Researcher: The target is a DUF1292 domain-containing protein from Paenibacillus.

Target sequence: MTQPNVKVLHDLKDSFGNEIILFDEQGESTAYRILAEFEHESLAYAVIQSKELQKEGEVAIFRIVRNEDGAPELETIEDDDEWETVSELYDEMTVPSDLE

Starting minibinder: PPPNYRRAKLKNVPIEDLPEEVQRKVRENPGAKRVAAALGLGKGKKRVVLFKFENYLLAVIFDENGEAEVYEYEYKSEEEYEEALKEVGRLLQ

Backbone model:
Amino acid sequence: MTQPNVKVLHDLKDSFGNEIILFDEQGESTAYRILAEFEHESLAYAVIQSKELQKEGEVAIFRIVRNEDGAPELETIEDDDEWETVSELYDEMTVPSDLE
Amino acid sequence: PPPNYRRAKLKNVPIEDLPEEVQRKVRENPGAKRVAAALGLGKGKKRVVLFKFENYLLAVIFDENGEAEVYEYEYKSEEEYEEALKEVGRLLQ
């Protein structure tokens, strides 16, 4: 029930809706759905999922960073401990509520 | 496998800075939704703004000089939508 240590955000969702298209340097595109946005210890995170990740039961997790002009960027989490912590926080947020 | 990038920029160009034909189309279609577009780091500085309408994708692509071009791609299925995204990706290379 309680979600300590996280603050739910919706800044990307309010600005862009639920879908993000990531274009790589080769021009390949992948569509992702935004599953969650939250802040933990003053760092912002986005949890997103493509159809392929969904089939595997997995998610992608990125840090949300803002530069001087206020534009958001998605940044890879290279620290494994940080990634695992954020992954566990997200798992706790998705504890099923089957009584609905 | 996940895309191989370390950082991707999301750029929100204010509606007022988009070509007038885009502003009009969005104003006239309140169901139109901006779709976030993020580009991995590269040498080019192109930017893209995407709007998803019920049956077409509208892409505004800014070149390195800030000049905007508008592209429309009709789609009737999710597969055609995905093909439209591939066309946009080719324009961003």
């Amino acid at each position: 029930m309680t979600q300590p240590n996280v603050k739910v955000l919706h800044d990307l969702k309010d600005s862009f809706g639920n879908e993000i298209i990531l274009f790589d340097e080769q021009g390949e595109s992948t569509a992702y759905r935004i599953l969650a946005e939250f802040e933990h210890e003053s760092l912002a995170y986005a949890v997103i999922q493509s159809k392929e990740l969904q089939k595997e039961g997995e998610v992608a997790i990125f840090r949300i960073v803002r530069n001087e002009d206020g534009a958001p960027e998605l940044e890879t989490i290279e620290d494994d401990d940080e990634w695992e912590t954020v992954s566990e926080l997200y798992d706790e947020m998705t504890v099923p509520s089957d009584l609905e | 496998p996940p895309p191989n990038y370390r950082r991707a920029k999301l750029k929100n160009v204010p509606i007022e800075d988009l070509p007038e034909e885009v502003q009009r189309k969005v104003r006239e279609n309140p169901g139109a939704k901006r779709v976030a577009a993020a580009l991995g780091l590269g040498k080019g500085k192109k930017r893209v703004v995407l709007f998803k309408f019920e049956n077409y994708l509208l892409a505004v692509i800014f070149d390195e000089n800030g000049e905007a071009e508008v592209y429309e791609y009709e789609y009737k299925s999710e597969e055609e939508y995905e093909e439209a995204l591939k066309e946009v990706g080719r324009l961003l290379q």

The structures and binding outcomes we discuss are all computed, not measured.

The first step changes the binder's alanine 38 to tyrosine and valine 88 to proline. What happens?

Modeller: Computed binding goes down, and the model cannot place the binder reliably. Ala38 had backbone hydrogen bonds with target Ile21 and Phe23, while Val88 rested against Phe23. Tyrosine may crowd the paired strands, and proline may disrupt the second helix, but both are guesses without a trustworthy structure.

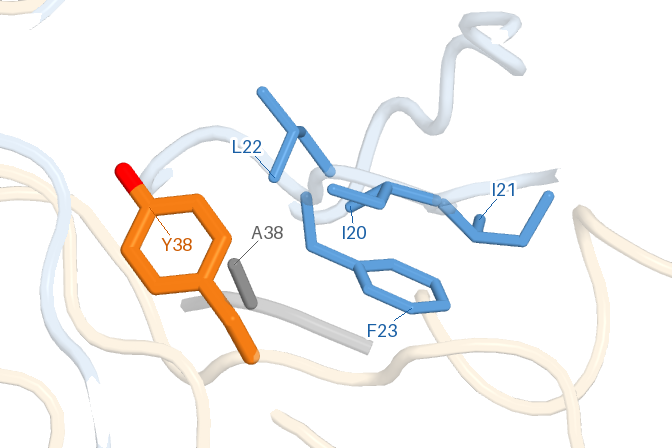
Alanine 38 to tyrosine near target Ile21, Leu22 and Phe23, with the old side chain gray, the new one orange and the target blue. The close-ups each come from a single predicted structure, whose polar contacts are dashed; only those that persist from model to model count as bonds in the text.

Researcher: What about tyrosine 5 to isoleucine with asparagine 12 to serine?

Modeller: Predicted binding is essentially unchanged, so we keep the starting sequence. Like tyrosine, isoleucine lies against target Leu22 and Phe62 and keeps a backbone hydrogen bond to Thr76, suggesting that a ring is optional here. Serine loses asparagine's contact with target Phe16, while the binder's Pro3 gains contacts that may compensate.

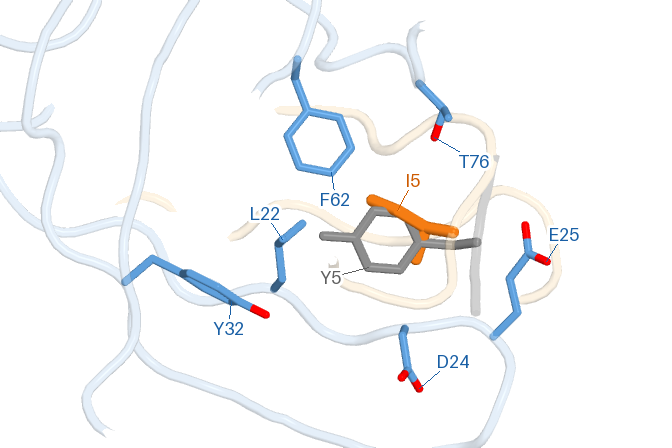
Tyrosine 5 to isoleucine beside target Leu22, Phe62 and Thr76.

Researcher: And leucine 10 to valine with glutamate 28 to arginine?

Modeller: The predicted effect is positive, and this becomes the working design. Valine gives up target Leu74 but still touches Phe16 and Pro72, keeping the backbone bond to Pro72. The binder's Ala38 now reaches target Ile20, so the smaller side chain may allow a closer fit. Position 28 has no lasting target contact in either form, though its share cannot be separated out.

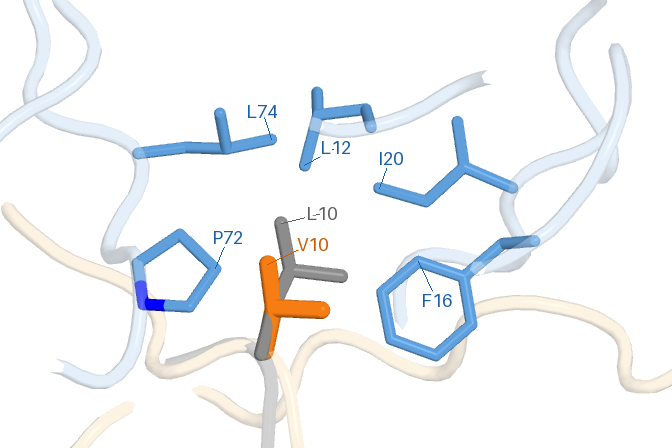
Leucine 10 to valine among target Phe16, Pro72 and Leu74.

Researcher: How does the working design take asparagine 4 to histidine and arginine 7 to asparagine?

Modeller: Computed binding falls sharply, and the binder shifts position. Arg7 formed salt bridges with target Glu73 and Glu75, which short, neutral asparagine cannot replace. Histidine also loses Asn4's hydrogen bond to target Asp24 and its contact with Glu25. Either loss could loosen the binder's N-terminal loop.

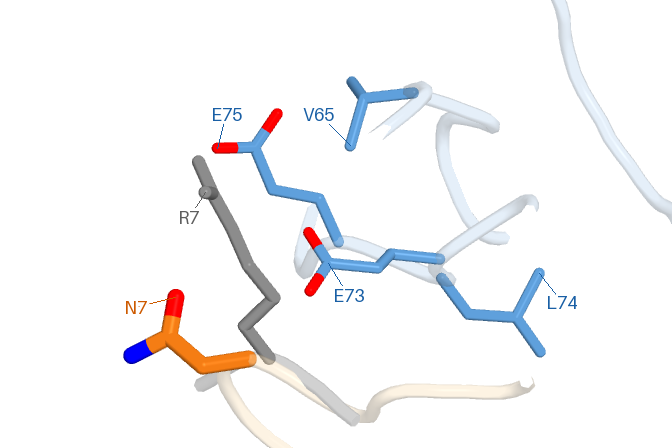
Arginine 7 to asparagine near target Glu73 and Glu75.

Researcher: Next is glycine 40 to asparagine with leucine 85 to isoleucine.

Modeller: Predicted binding is greatly reduced. Asn40 keeps the backbone bond with target Phe23, and Ile85 still touches Ile21, although Leu85's backbone bond to Ser29 goes. Elsewhere, the binder's Ala38 and Leu50 lose hydrophobic contacts and its Glu78 loses a salt bridge to target Lys51. The fit seems disturbed, but the contacts don't show which substitution is responsible.

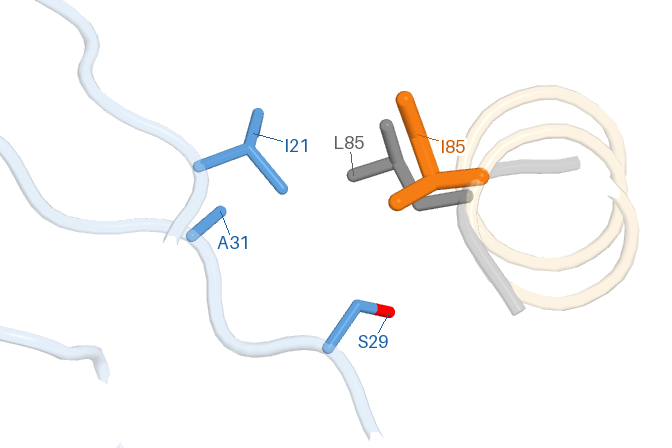
Leucine 85 to isoleucine beside target Ile21, Ser29 and Ala31.

Researcher: What comes of proline 1 to serine and arginine 7 to tyrosine?

Modeller: The predicted effect is strongly negative. Position 1 stays clear of the target. The binder moves, leaving Tyr7 grazing target Leu22, Phe23 and Asp24 instead of pairing with the two glutamates. Backbone bonds to target Thr76 and Pro72 also disappear. Bulk apparently cannot stand in for positive charge.

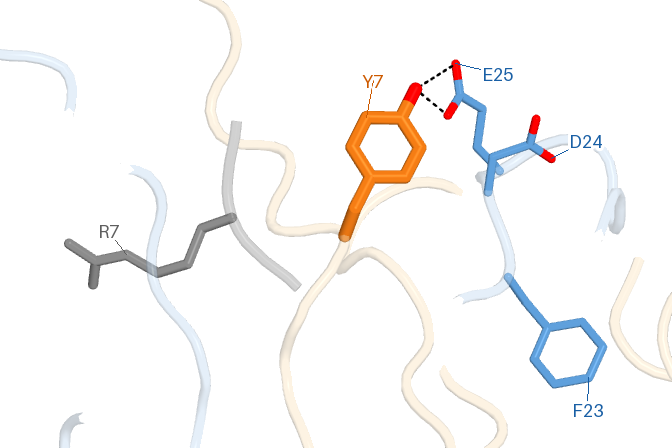
Arginine 7 to tyrosine near target Phe23, Asp24 and Glu25, with the old binder laid onto the new pose.

Researcher: Suppose we take arginine 7 to glutamine and lysine 9 to leucine.

Modeller: Computed binding goes down steeply, with the binder displaced. Both old residues lay against target Glu73, and both new ones only brush Glu73 and Leu74. Glutamine is fairly long and polar but cannot form salt bridges. Every replacement of Arg7 came with a second substitution, yet the shared pattern suggests its charge anchors the loop.

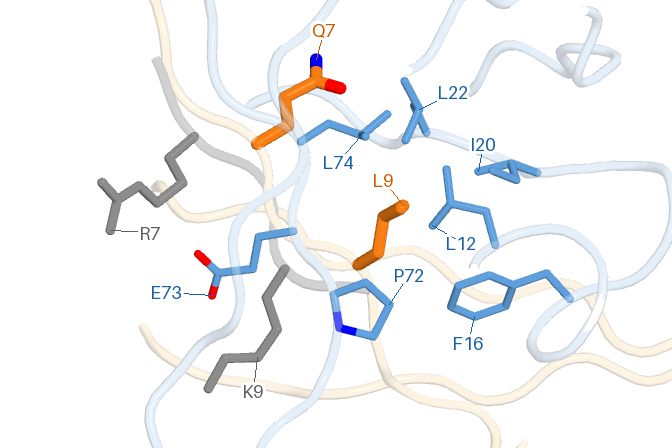
Arginine 7 to glutamine and lysine 9 to leucine near target Glu73 and Leu74.

Researcher: And lysine 11 to tryptophan with leucine 92 to lysine?

Modeller: Predicted binding is reduced. Position 11 only skims target Phe16 either way. Lys92 still meets target Phe23, but it puts a charge where leucine offered a purely hydrophobic surface. That mismatch is a plausible cause, though tryptophan may contribute.

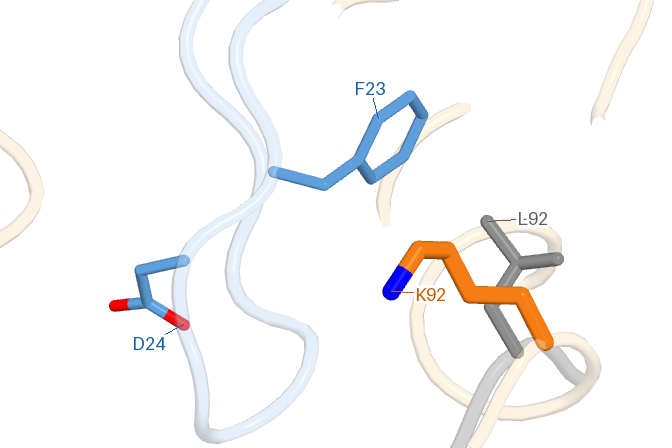
Leucine 92 to lysine beside target Phe23 and Asp24.

Researcher: How about alanine 37 to arginine and glycine 40 to phenylalanine?

Modeller: There is a large drop in computed binding. Ala37 sat against target Phe23, and Gly40 bonded to its backbone. Both interactions vanish, the new side chains make only glancing contacts, and the shifted binder loses Arg7's salt bridge to target Glu73. This stretch of the first strand probably has little room for large residues.

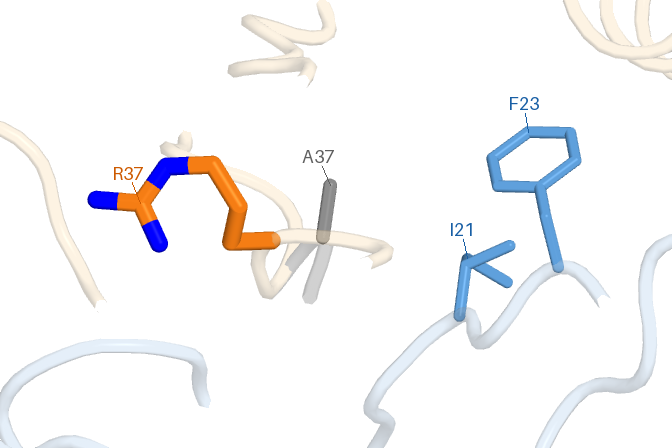
Alanine 37 to arginine near target Ile21 and Phe23.

Researcher: What do valine 10 to tyrosine and alanine 38 to tryptophan do?

Modeller: Their predicted effect is heavily negative. Tyr10 still touches target Phe16 and Pro72 but loses the backbone bond to Pro72. Trp38 keeps Ile21 and Leu22 as partners, yet loses the Ile20 contact and the backbone bond to Phe23. The rings seem to push the backbones apart, which could also account for the earlier result with Tyr38.

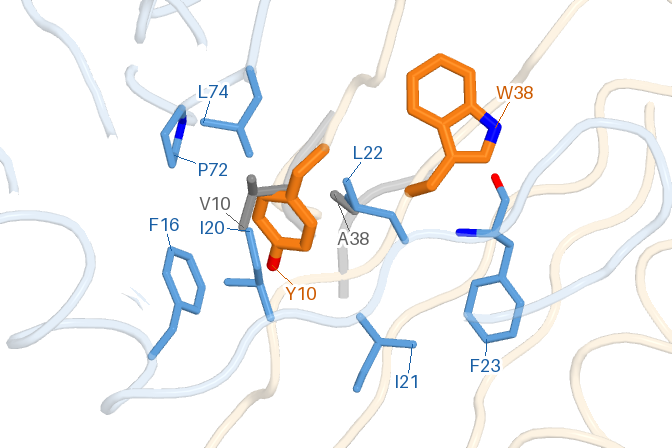
Alanine 38 to tryptophan and valine 10 to tyrosine among target Phe16, Ile20, Leu22, Phe23 and Pro72.

Researcher: Now alanine 8 to valine with leucine 39 to valine?

Modeller: Computed binding goes down a long way. Val8 keeps its backbone bond with target Leu74 and adds a contact with Leu22, while position 39 switches from Phe23 to Leu22. Meanwhile the binder's Val10, Ala37 and Ala38 each lose a contact. Two branched side chains meeting at Leu22 may unsettle their neighbours.

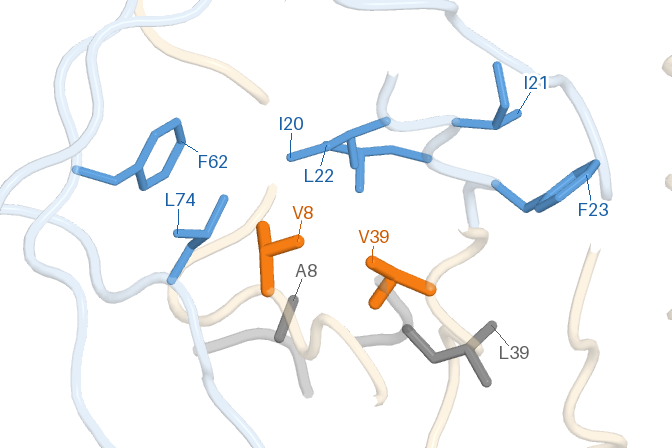
Alanine 8 to valine and leucine 39 to valine around target Leu22, Phe23 and Leu74.

Researcher: What about lysine 9 to glutamate and glycine 44 to phenylalanine?

Modeller: Predicted binding is improved, and both enter the working design. Glu9 has only a faint contact with target Glu73, where lysine lay against it. Gly44 had no steady partner, whereas phenylalanine covers target Phe23 and Asp24, and the neighbouring Lys43 gains a salt bridge to target Glu25. These additions plausibly outweigh the backbone bonds lost at binder Arg6 and Gly40, though neither substitution is tested alone.

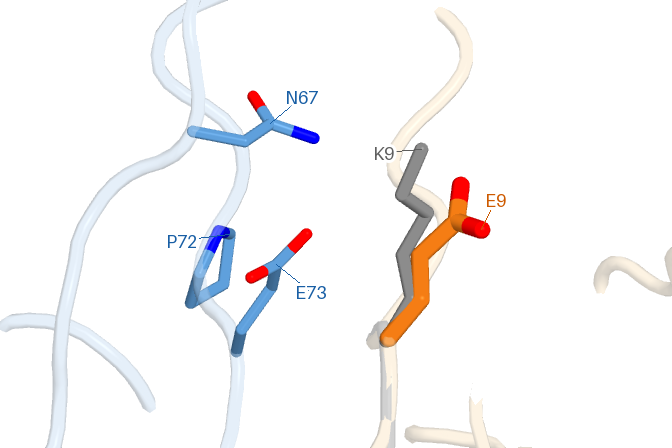
Lysine 9 to glutamate near target Pro72 and Glu73.

Researcher: And alanine 36 to glycine with leucine 85 to isoleucine?

Modeller: Computed binding goes up, so the working design takes both. Glycine gives up alanine's contacts with target Phe16 and Ile20 but keeps the backbone bonds to Glu19 and Ile21. The binder's Val10 now reaches Ile20, perhaps using the freed space. Ile85 nestles against target Ser29 and Ala31 as well as Ile21. Since it also appeared in the earlier drop, Asn40 looks the likelier cause there, although the background differs.

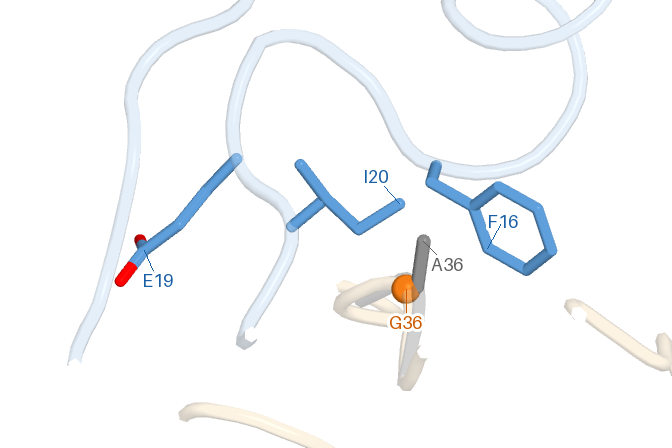
Alanine 36 to glycine beside target Phe16, Glu19 and Ile20.

Researcher: Does anything follow from lysine 11 to leucine and lysine 45 to arginine?

Modeller: The predicted effect is neutral, and neither is kept. Position 11 loses only a marginal contact with target Phe16, and position 45 engages the target in neither form. Neither side chain appears to contribute much.

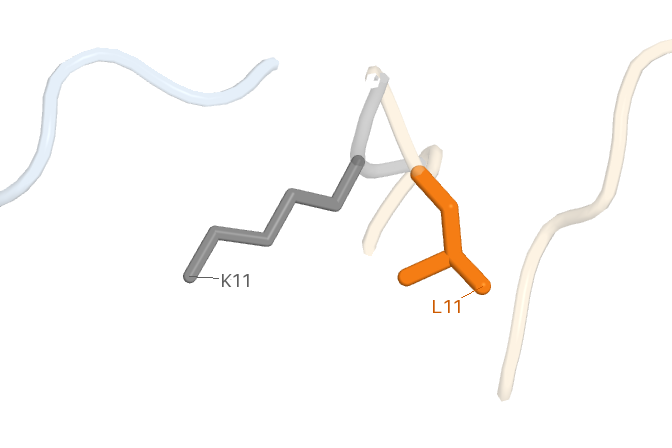
Lysine 11 to leucine, with no target residue close enough to draw.

Researcher: What of lysine 33 to glutamate with tyrosine 56 to phenylalanine?

Modeller: Computed binding holds about level, so the working design stays. Neither position has a stable target contact before or after, which probably explains why reversing a charge and removing a hydroxyl matter so little.

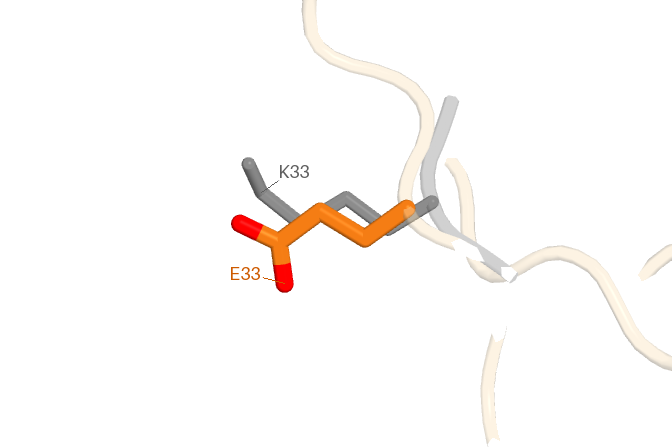
Lysine 33 to glutamate, with no target residue within drawing range.

Researcher: And glutamate 54 to proline with lysine 76 to serine?

Modeller: Predicted binding barely moves, and these are left out too. Both are loop positions away from the interface. The binder's Ile85 picks up a contact with target Thr30, without evident benefit.

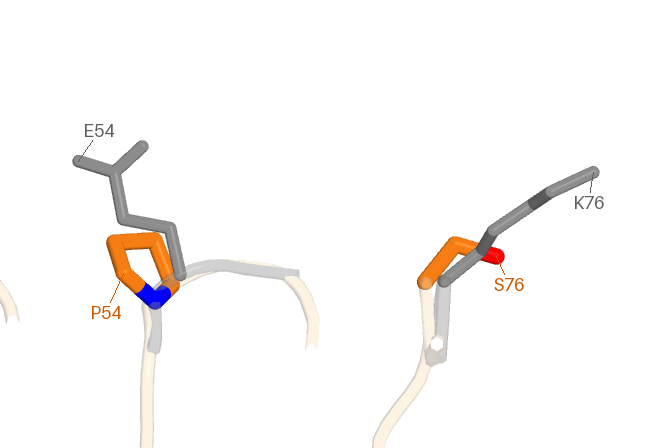
Glutamate 54 to proline and lysine 76 to serine, with no target residue nearby to show.

Researcher: How do glycine 36 to alanine and phenylalanine 44 to tryptophan fare?

Modeller: Predicted binding is much reduced, so neither is kept. Ala36 regains target Phe16 and Ile20, but the binder's Val10 loses Ile20 and its Ala38 loses Leu22. Tryptophan stays on target Phe23 and Asp24, adds hydrogen bonds to their backbone, and trades Glu25 for Gly27. Those new bonds may come at the cost of packing along the strand. Earlier working designs tolerated Ala36, so I wouldn't blame it alone.

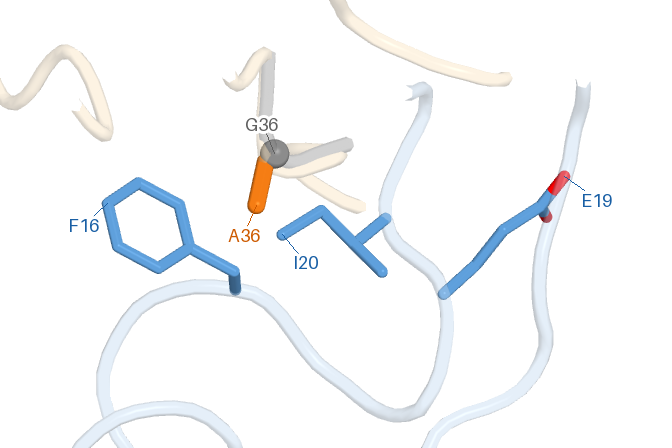
Glycine 36 to alanine beside target Phe16, Glu19 and Ile20.

Researcher: Which design comes out best overall?

Modeller: The working design carrying Glu9, Val10, Arg28, Gly36, Phe44 and Ile85. Its computed binding is far above the start, and its interface is modelled with confidence.

Final sequence: PPPNYRRAEVKNVPIEDLPEEVQRKVRRNPGAKRVGAALGLGKFKKRVVLFKFENYLLAVIFDENGEAEVYEYEYKSEEEYEEAIKEVGRLLQ

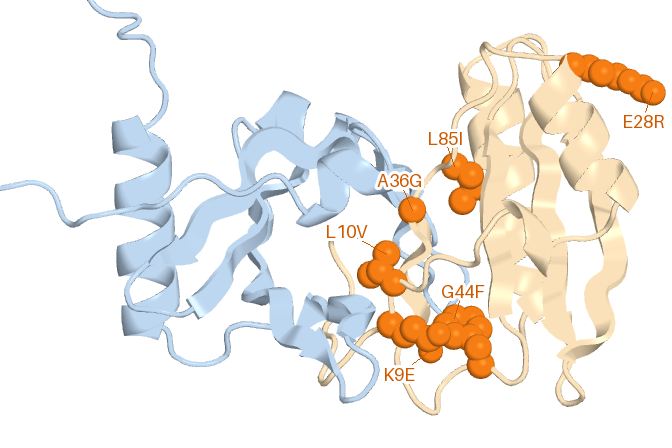
The whole final complex, with the target pale blue, the binder pale orange and side chains that differ from the start as orange spheres.

Researcher: So what does this target want from a binder?

Modeller: The predictions favor a binder strand that pairs with the target's backbone from Glu19 to Phe23, using small residues such as Gly36, Ala37, Ala38 and Gly40. Around it they favor hydrophobic cover. Binder Leu39, Phe44, Val48, Leu50, Val88 and Leu92 gather on target Phe23, while Ile85 meets Ile21.

The binder's N-terminal loop supplies a second grip. It does best in the models with Arg7 facing target Glu73 and Glu75, Ala8 bonded to the Leu74 backbone, a compact hydrophobic residue at 10 near Phe16, and tyrosine or isoleucine at 5. Binder Lys43, Lys52 and Glu78 add salt bridges to target Glu25, Glu19 and Lys51.

Because the substitutions came in pairs, single positions are less certain than the pattern. That pattern argues against removing the charge at 7, crowding the paired backbones, enlarging Phe44 or placing a charge at 92 against target Phe23.